Q: The target is an HTH LysR-type domain-containing protein from Pseudomonadota: MSDKRLLVFYTVAKVLSFTKAAKKLHMTQPAVTFQVRQLEEKFDLKLFDRKQNRIYLTEAGQKAFYYADKIFNLNNEMQHELKILSDEQNTSINLGGSTTVAQYLLPLLLKGFLKEYPF

The starting binder is a nanobody, numbered sequentially along its chain: QVQLQESGGGLVQAGGSLRLSCAASGRTSYIFYLGWFRQAPGKEREFVATIIRFAGPTYYTDSVKGRFTISRDNAKNTVYLQMNSLKPDDTAVYYCAATPIPDIDISLPEDYDYWGQGTQVTVSS

What is the site like?

A: The target's helices supply Ala13, Lys14, Glu59, Gln62, Lys63, Phe65, Tyr66 and Lys70. Its strands add Asp49, Lys51, Tyr56 and Leu57, and its loops Leu16 and Gln52. All structures and binding effects here are predictions, not measurements. Each round is compared with the reference, the best design so far.

Q: Round one changes the binder's glycine 56 to arginine, in CDR2. What does the glycine touch, and what happens?

A: Its contacts are unknown, because the model cannot place the starting binder reliably. Computed binding goes down. The variant has no dependable placement either, so contacts offer no explanation.

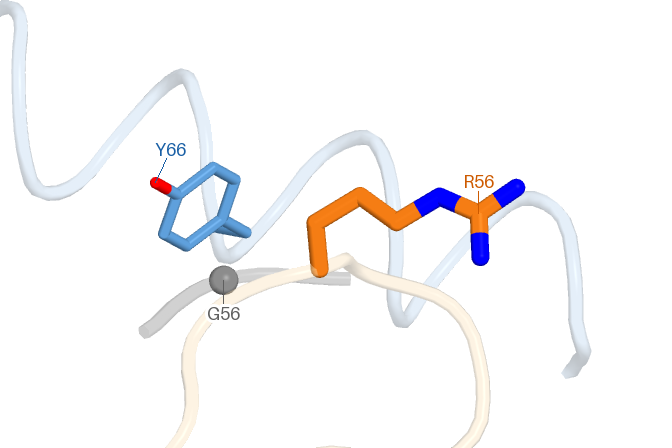
Binder glycine 56 (gray) to arginine (orange), with target Tyr66 in blue. In every panel, a dashed line is a polar contact in that particular model; only those that persist from model to model count as bonds in the text.

Q: What about phenylalanine 54 to aspartate, also in CDR2 and with equally uncertain contacts?

A: That design is less likely to bind, by the model. Its position remains unresolved, leaving the cause open, and the start stays the reference.

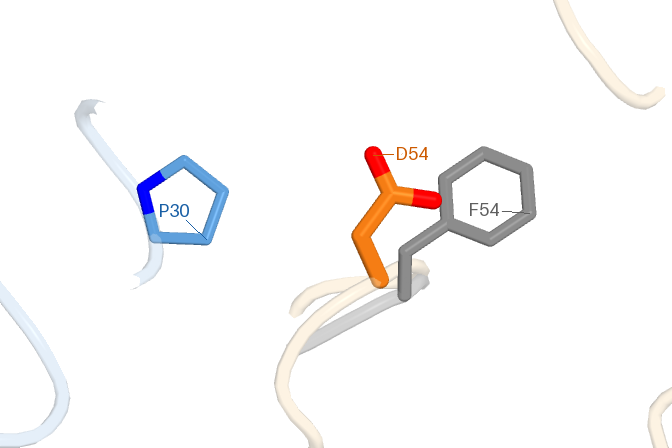
Phenylalanine 54 to aspartate, with target Pro30 and the old binder laid onto the new pose.

Q: And the same phenylalanine 54 to leucine?

A: Computed binding goes up, and this becomes the reference. The binder now has a credible pose, with Leu54 against target Glu59 and Gln62. Leucine may fit where a ring is too bulky, while aspartate would bring a negative charge close to Glu59.

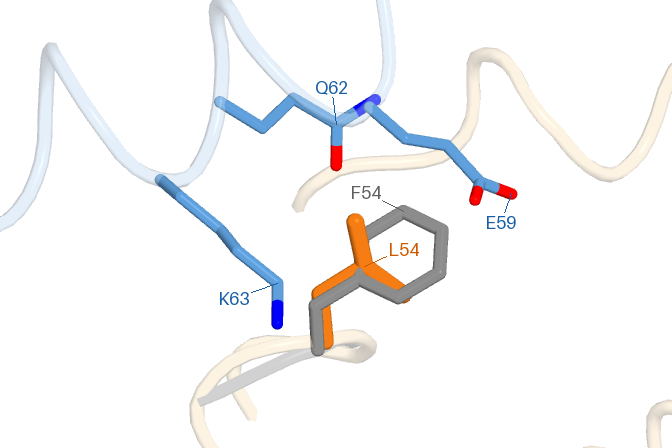
Phenylalanine 54 to leucine, with target Glu59, Gln62 and Lys63.

Q: In CDR1, what does changing tyrosine 30 to threonine do?

A: The tyrosine lies against target Asp49, Lys51 and Tyr56, hydrogen-bonding to Asp49 and, through its backbone, to Gln62. Computed binding holds about level, so the reference stands. Thr30 only grazes Tyr56, and the binder shifts. Its Ile31 backbone now bonds to target Gln62, its Ile52 meets that same residue, and its Phe32 reaches target Leu57. These gains may offset the losses: binder Ser29 leaves Glu59 and Gln62, and binder Arg53 loses its salt bridge to Glu59.

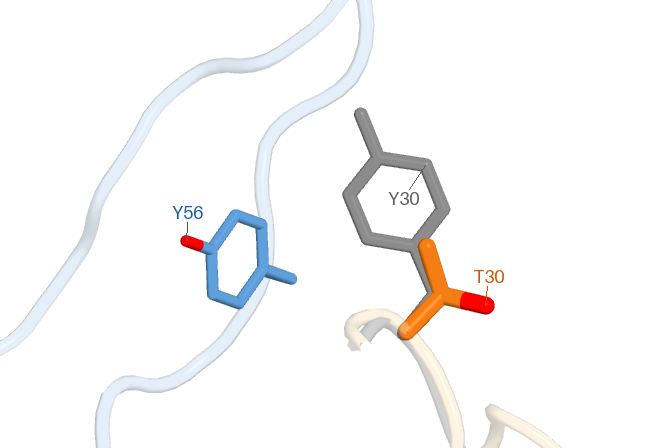
Tyrosine 30 to threonine, with target Tyr56 and the old binder laid onto the new pose.

Q: From those same contacts, how does tyrosine 30 to alanine fare?

A: By the model, it is about as likely to bind, and tyrosine stays. Ala30 just brushes target Tyr56. The binder moves again, with the same gains at Ile31 and Phe32 and losses at Ser29 and Arg53, while its Arg27 nears the like-charged target Arg54. Repositioning seems to compensate for the missing ring.

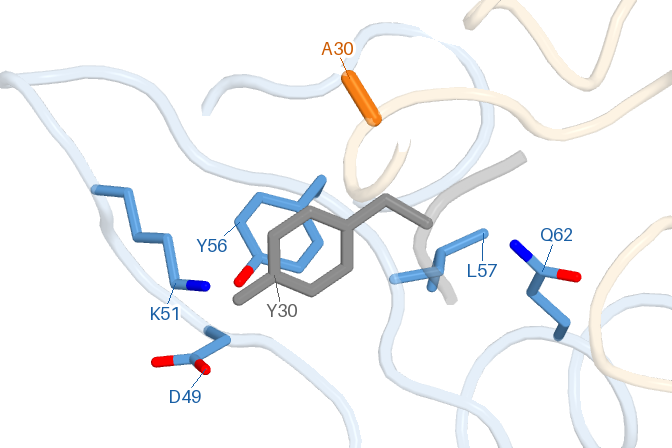
Tyrosine 30 to alanine, with target Asp49, Lys51, Tyr56, Leu57 and Gln62.

Q: What about phenylalanine 32 to glutamate, in the same loop?

A: The ring rests on target Gln62 and Phe65. Computed binding drops sharply, and the change is discarded. No reliable pose remains, plausibly because a carboxylate is costly to bury and cannot replace packing between aromatic rings.

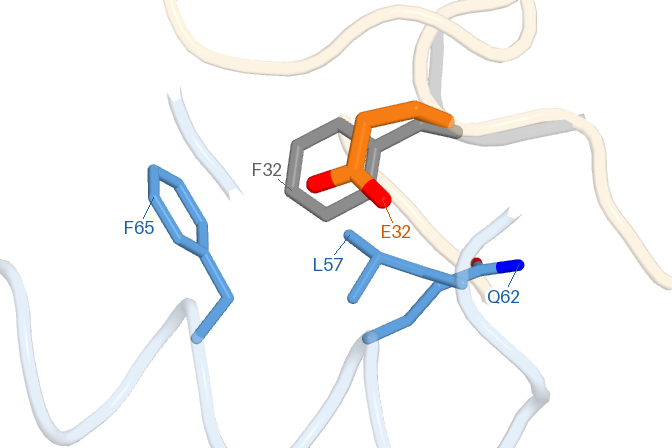
Phenylalanine 32 to glutamate, laid onto the earlier pose, with target Leu57, Gln62 and Phe65.

Q: Round seven pairs isoleucine 52 to arginine, in CDR2, with proline 100 to tryptophan, in CDR3. What happens?

A: In the reference, Ile52 touches target Tyr66 and Pro100 touches target Tyr56. The variant is far less likely to bind, by the model, and neither change is kept. Its placement becomes uncertain. Either larger side chain could crowd its tyrosine, but their effects cannot be separated.

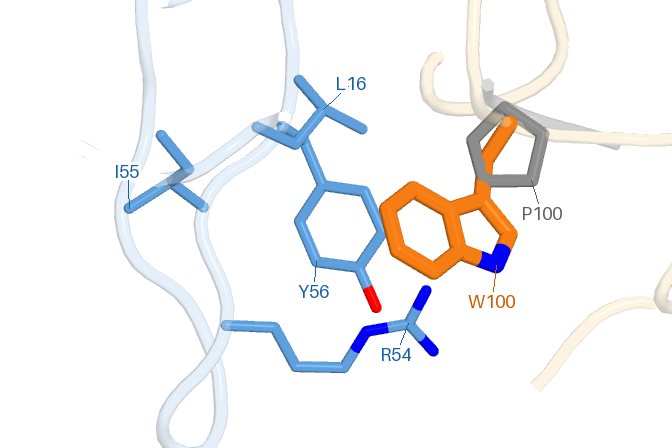
Proline 100 to tryptophan, laid onto the earlier pose, with target Leu16, Arg54, Ile55 and Tyr56.

Q: And tyrosine 30 to leucine together with proline 57 to arginine?

A: Tyr30 has its contacts around target Asp49, and Pro57, in CDR2, sits against target Tyr66. Computed binding falls a long way, so both changes are dropped. The model finds no convincing pose. Since position 30 tolerates threonine and alanine, suspicion leans toward the arginine, long and positive near target Lys70, but this round does not isolate it.

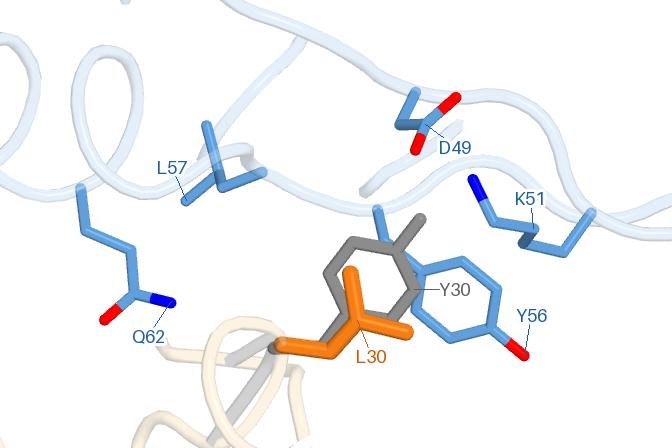
Tyrosine 30 to leucine, with target Asp49, Lys51, Tyr56, Leu57 and Gln62.

Q: How does CDR3 respond to changing proline 102 to methionine?

A: The proline nestles against target Leu57 and Phe65. The model makes the variant much less likely to bind, and cannot settle its position. A flexible chain may lose both the proline's compact fit and its restraint on the loop. The reference is unchanged.

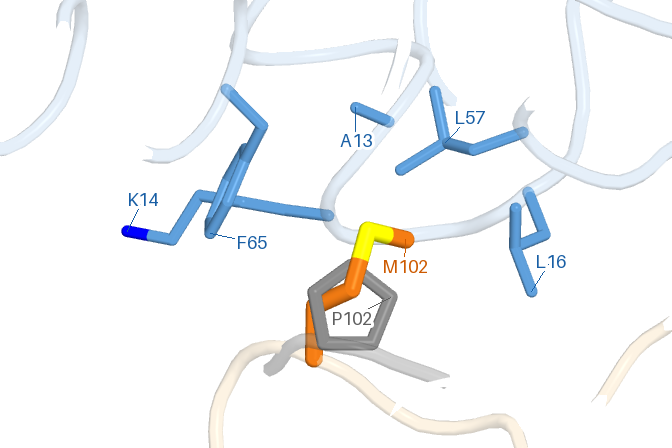
Proline 102 to methionine, with target Ala13, Lys14, Leu16, Leu57 and Phe65.

Q: What about proline 57 to tryptophan, where the binder touches target Tyr66?

A: Computed binding goes down steeply, and the change is set aside. Without a trustworthy pose the reason is a guess, but the double ring may be too large for the space beside Tyr66.

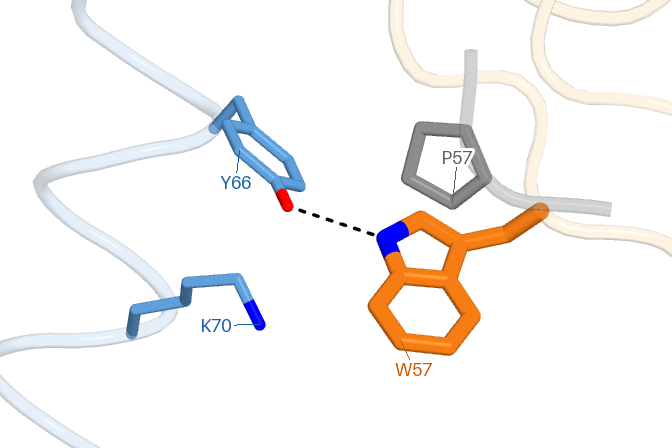
Proline 57 to tryptophan, with target Tyr66 and Lys70.

Q: Back against target Leu57 and Phe65, what does proline 102 to leucine do?

A: This design is also far less likely to bind, by the model, and has no clear placement. Proline stays. With two hydrophobic replacements faring alike, its shape or backbone constraint probably matters more than greasiness alone.

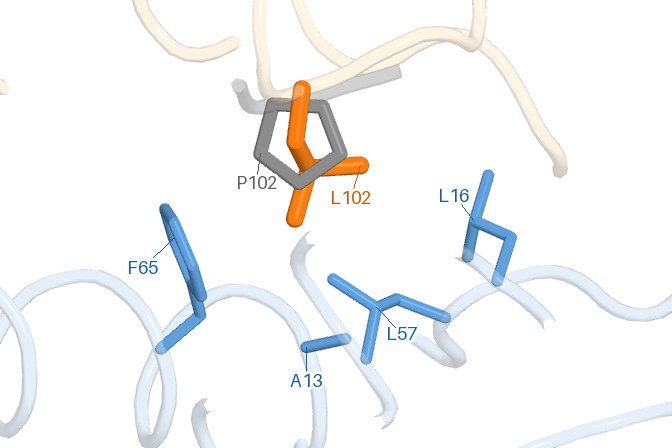
Proline 102 to leucine, with target Ala13, Leu16, Leu57 and Phe65.

Q: And its CDR3 neighbour, isoleucine 101 to arginine?

A: The isoleucine contacts target Leu16. Computed binding goes up greatly, and Arg101 joins Leu54 in the reference. Arginine lies against the same target leucine and gains no new partner, so the contacts do not explain the rise. Its carbon stem may preserve the packing while its charged tip favors water.

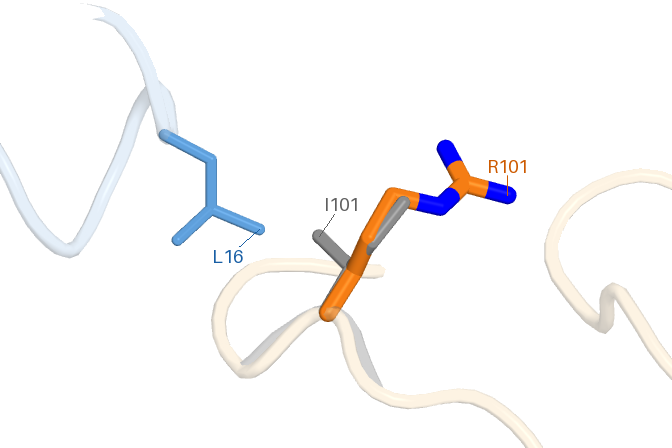
Isoleucine 101 to arginine, with target Leu16.

Q: Round thirteen combines isoleucine 52 to methionine with aspartate 103 to tyrosine. How does that go?

A: Ile52 touches target Tyr66, while Asp103, in CDR3, lies against target Lys14 and forms a salt bridge with it. By the model the pair is more likely to bind, and both changes carry forward. Met52 keeps the Tyr66 contact, Tyr103 rests on Lys14 without the salt bridge, and binder Phe32 reaches target Leu57. Better packing may outweigh the lost charge pair, though neither change can be credited alone.

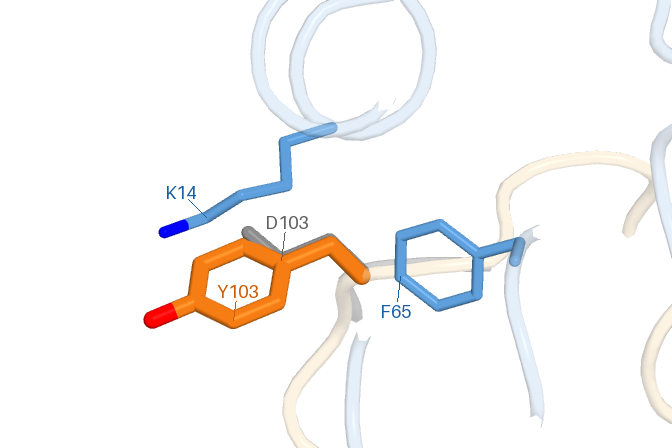
Aspartate 103 to tyrosine, with target Lys14 and Phe65.

Q: What about serine 29 to lysine, in CDR1?

A: The serine touches target Glu59, and its backbone hydrogen-bonds to target Gln62. Computed binding is essentially unchanged, so serine stays. Lysine keeps the backbone bond but loses the Glu59 contact, despite their opposite charges. This suggests the side chain matters little here.

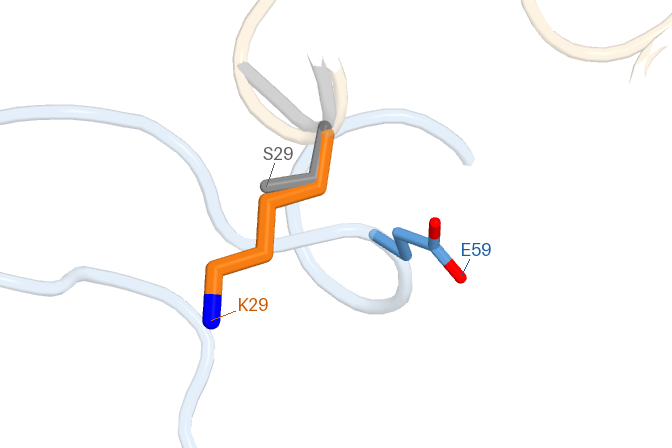
Serine 29 to lysine, with target Glu59.

Q: And proline 57 to aspartate, again at the contact with target Tyr66?

A: Computed binding goes up, making this the reference. Asp57 still lies against Tyr66 and adds a hydrogen bond to it, while binder Phe32 loses touch with target Leu57. A short, negative hydrogen-bond acceptor probably suits this spot near target Lys70 better than tryptophan or arginine, though those rounds use an earlier reference.

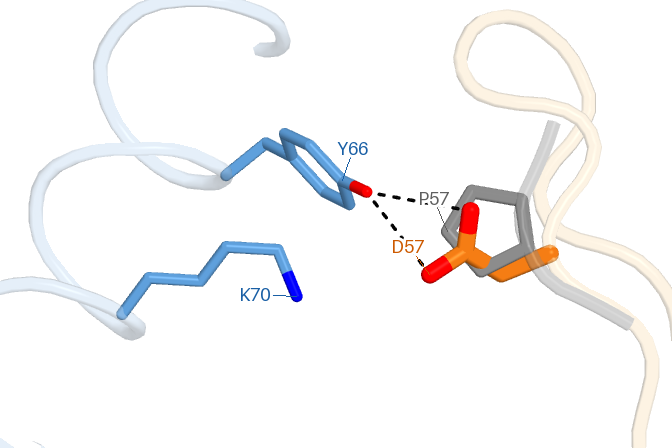
Proline 57 to aspartate, with target Tyr66 and Lys70.

Q: Which design is best overall?

A: It is this latest reference: QVQLQESGGGLVQAGGSLRLSCAASGRTSYIFYLGWFRQAPGKEREFVATIMRLAGDTYYTDSVKGRFTISRDNAKNTVYLQMNSLKPDDTAVYYCAATPRPYIDISLPEDYDYWGQGTQVTVSS

It carries isoleucine 52 to methionine, phenylalanine 54 to leucine, proline 57 to aspartate, isoleucine 101 to arginine and aspartate 103 to tyrosine. By the model it is far more likely to bind than the start, and its interface is predicted with confidence.

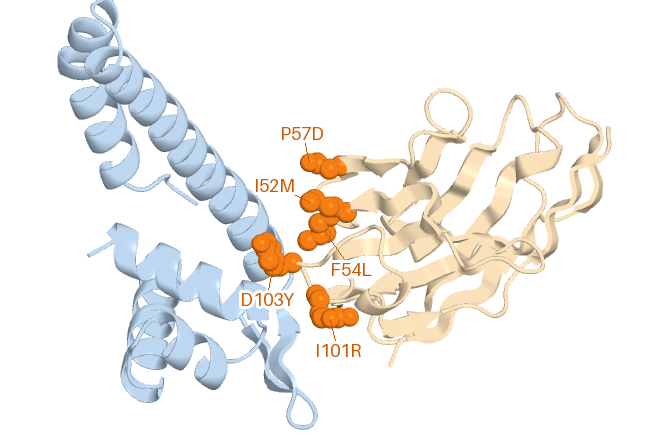
The final complex, with the target pale blue, the binder pale orange and the changed side chains as orange spheres.

Q: So what does this target want from a binder?

A: The predictions favor close packing on target Leu16, Leu57, Phe65 and Tyr66, supported by polar contacts. In the binder's CDR1, that means aromatic Phe32 against target Gln62 and Phe65. Positions 29 and 30 are more forgiving.

In CDR2, they favor a medium-sized hydrophobic residue at 54, beside Arg53 and its salt bridge to target Glu59, and a small hydrogen-bond acceptor at 57 for target Tyr66. In CDR3, they favor arginine at 101 on target Leu16 and compact proline at 102 among target Leu16, Leu57 and Phe65. Binder Met52 and Tyr103 are supported as a pair, the first on target Tyr66 and the second on target Lys14 and Phe65.

The predictions argue against acidic residues at binder positions 32 and 54, tryptophan at 57 and longer hydrophobic chains at 102. They also disfavor Arg52 with Trp100, and Leu30 with Arg57, each judged only as a combination.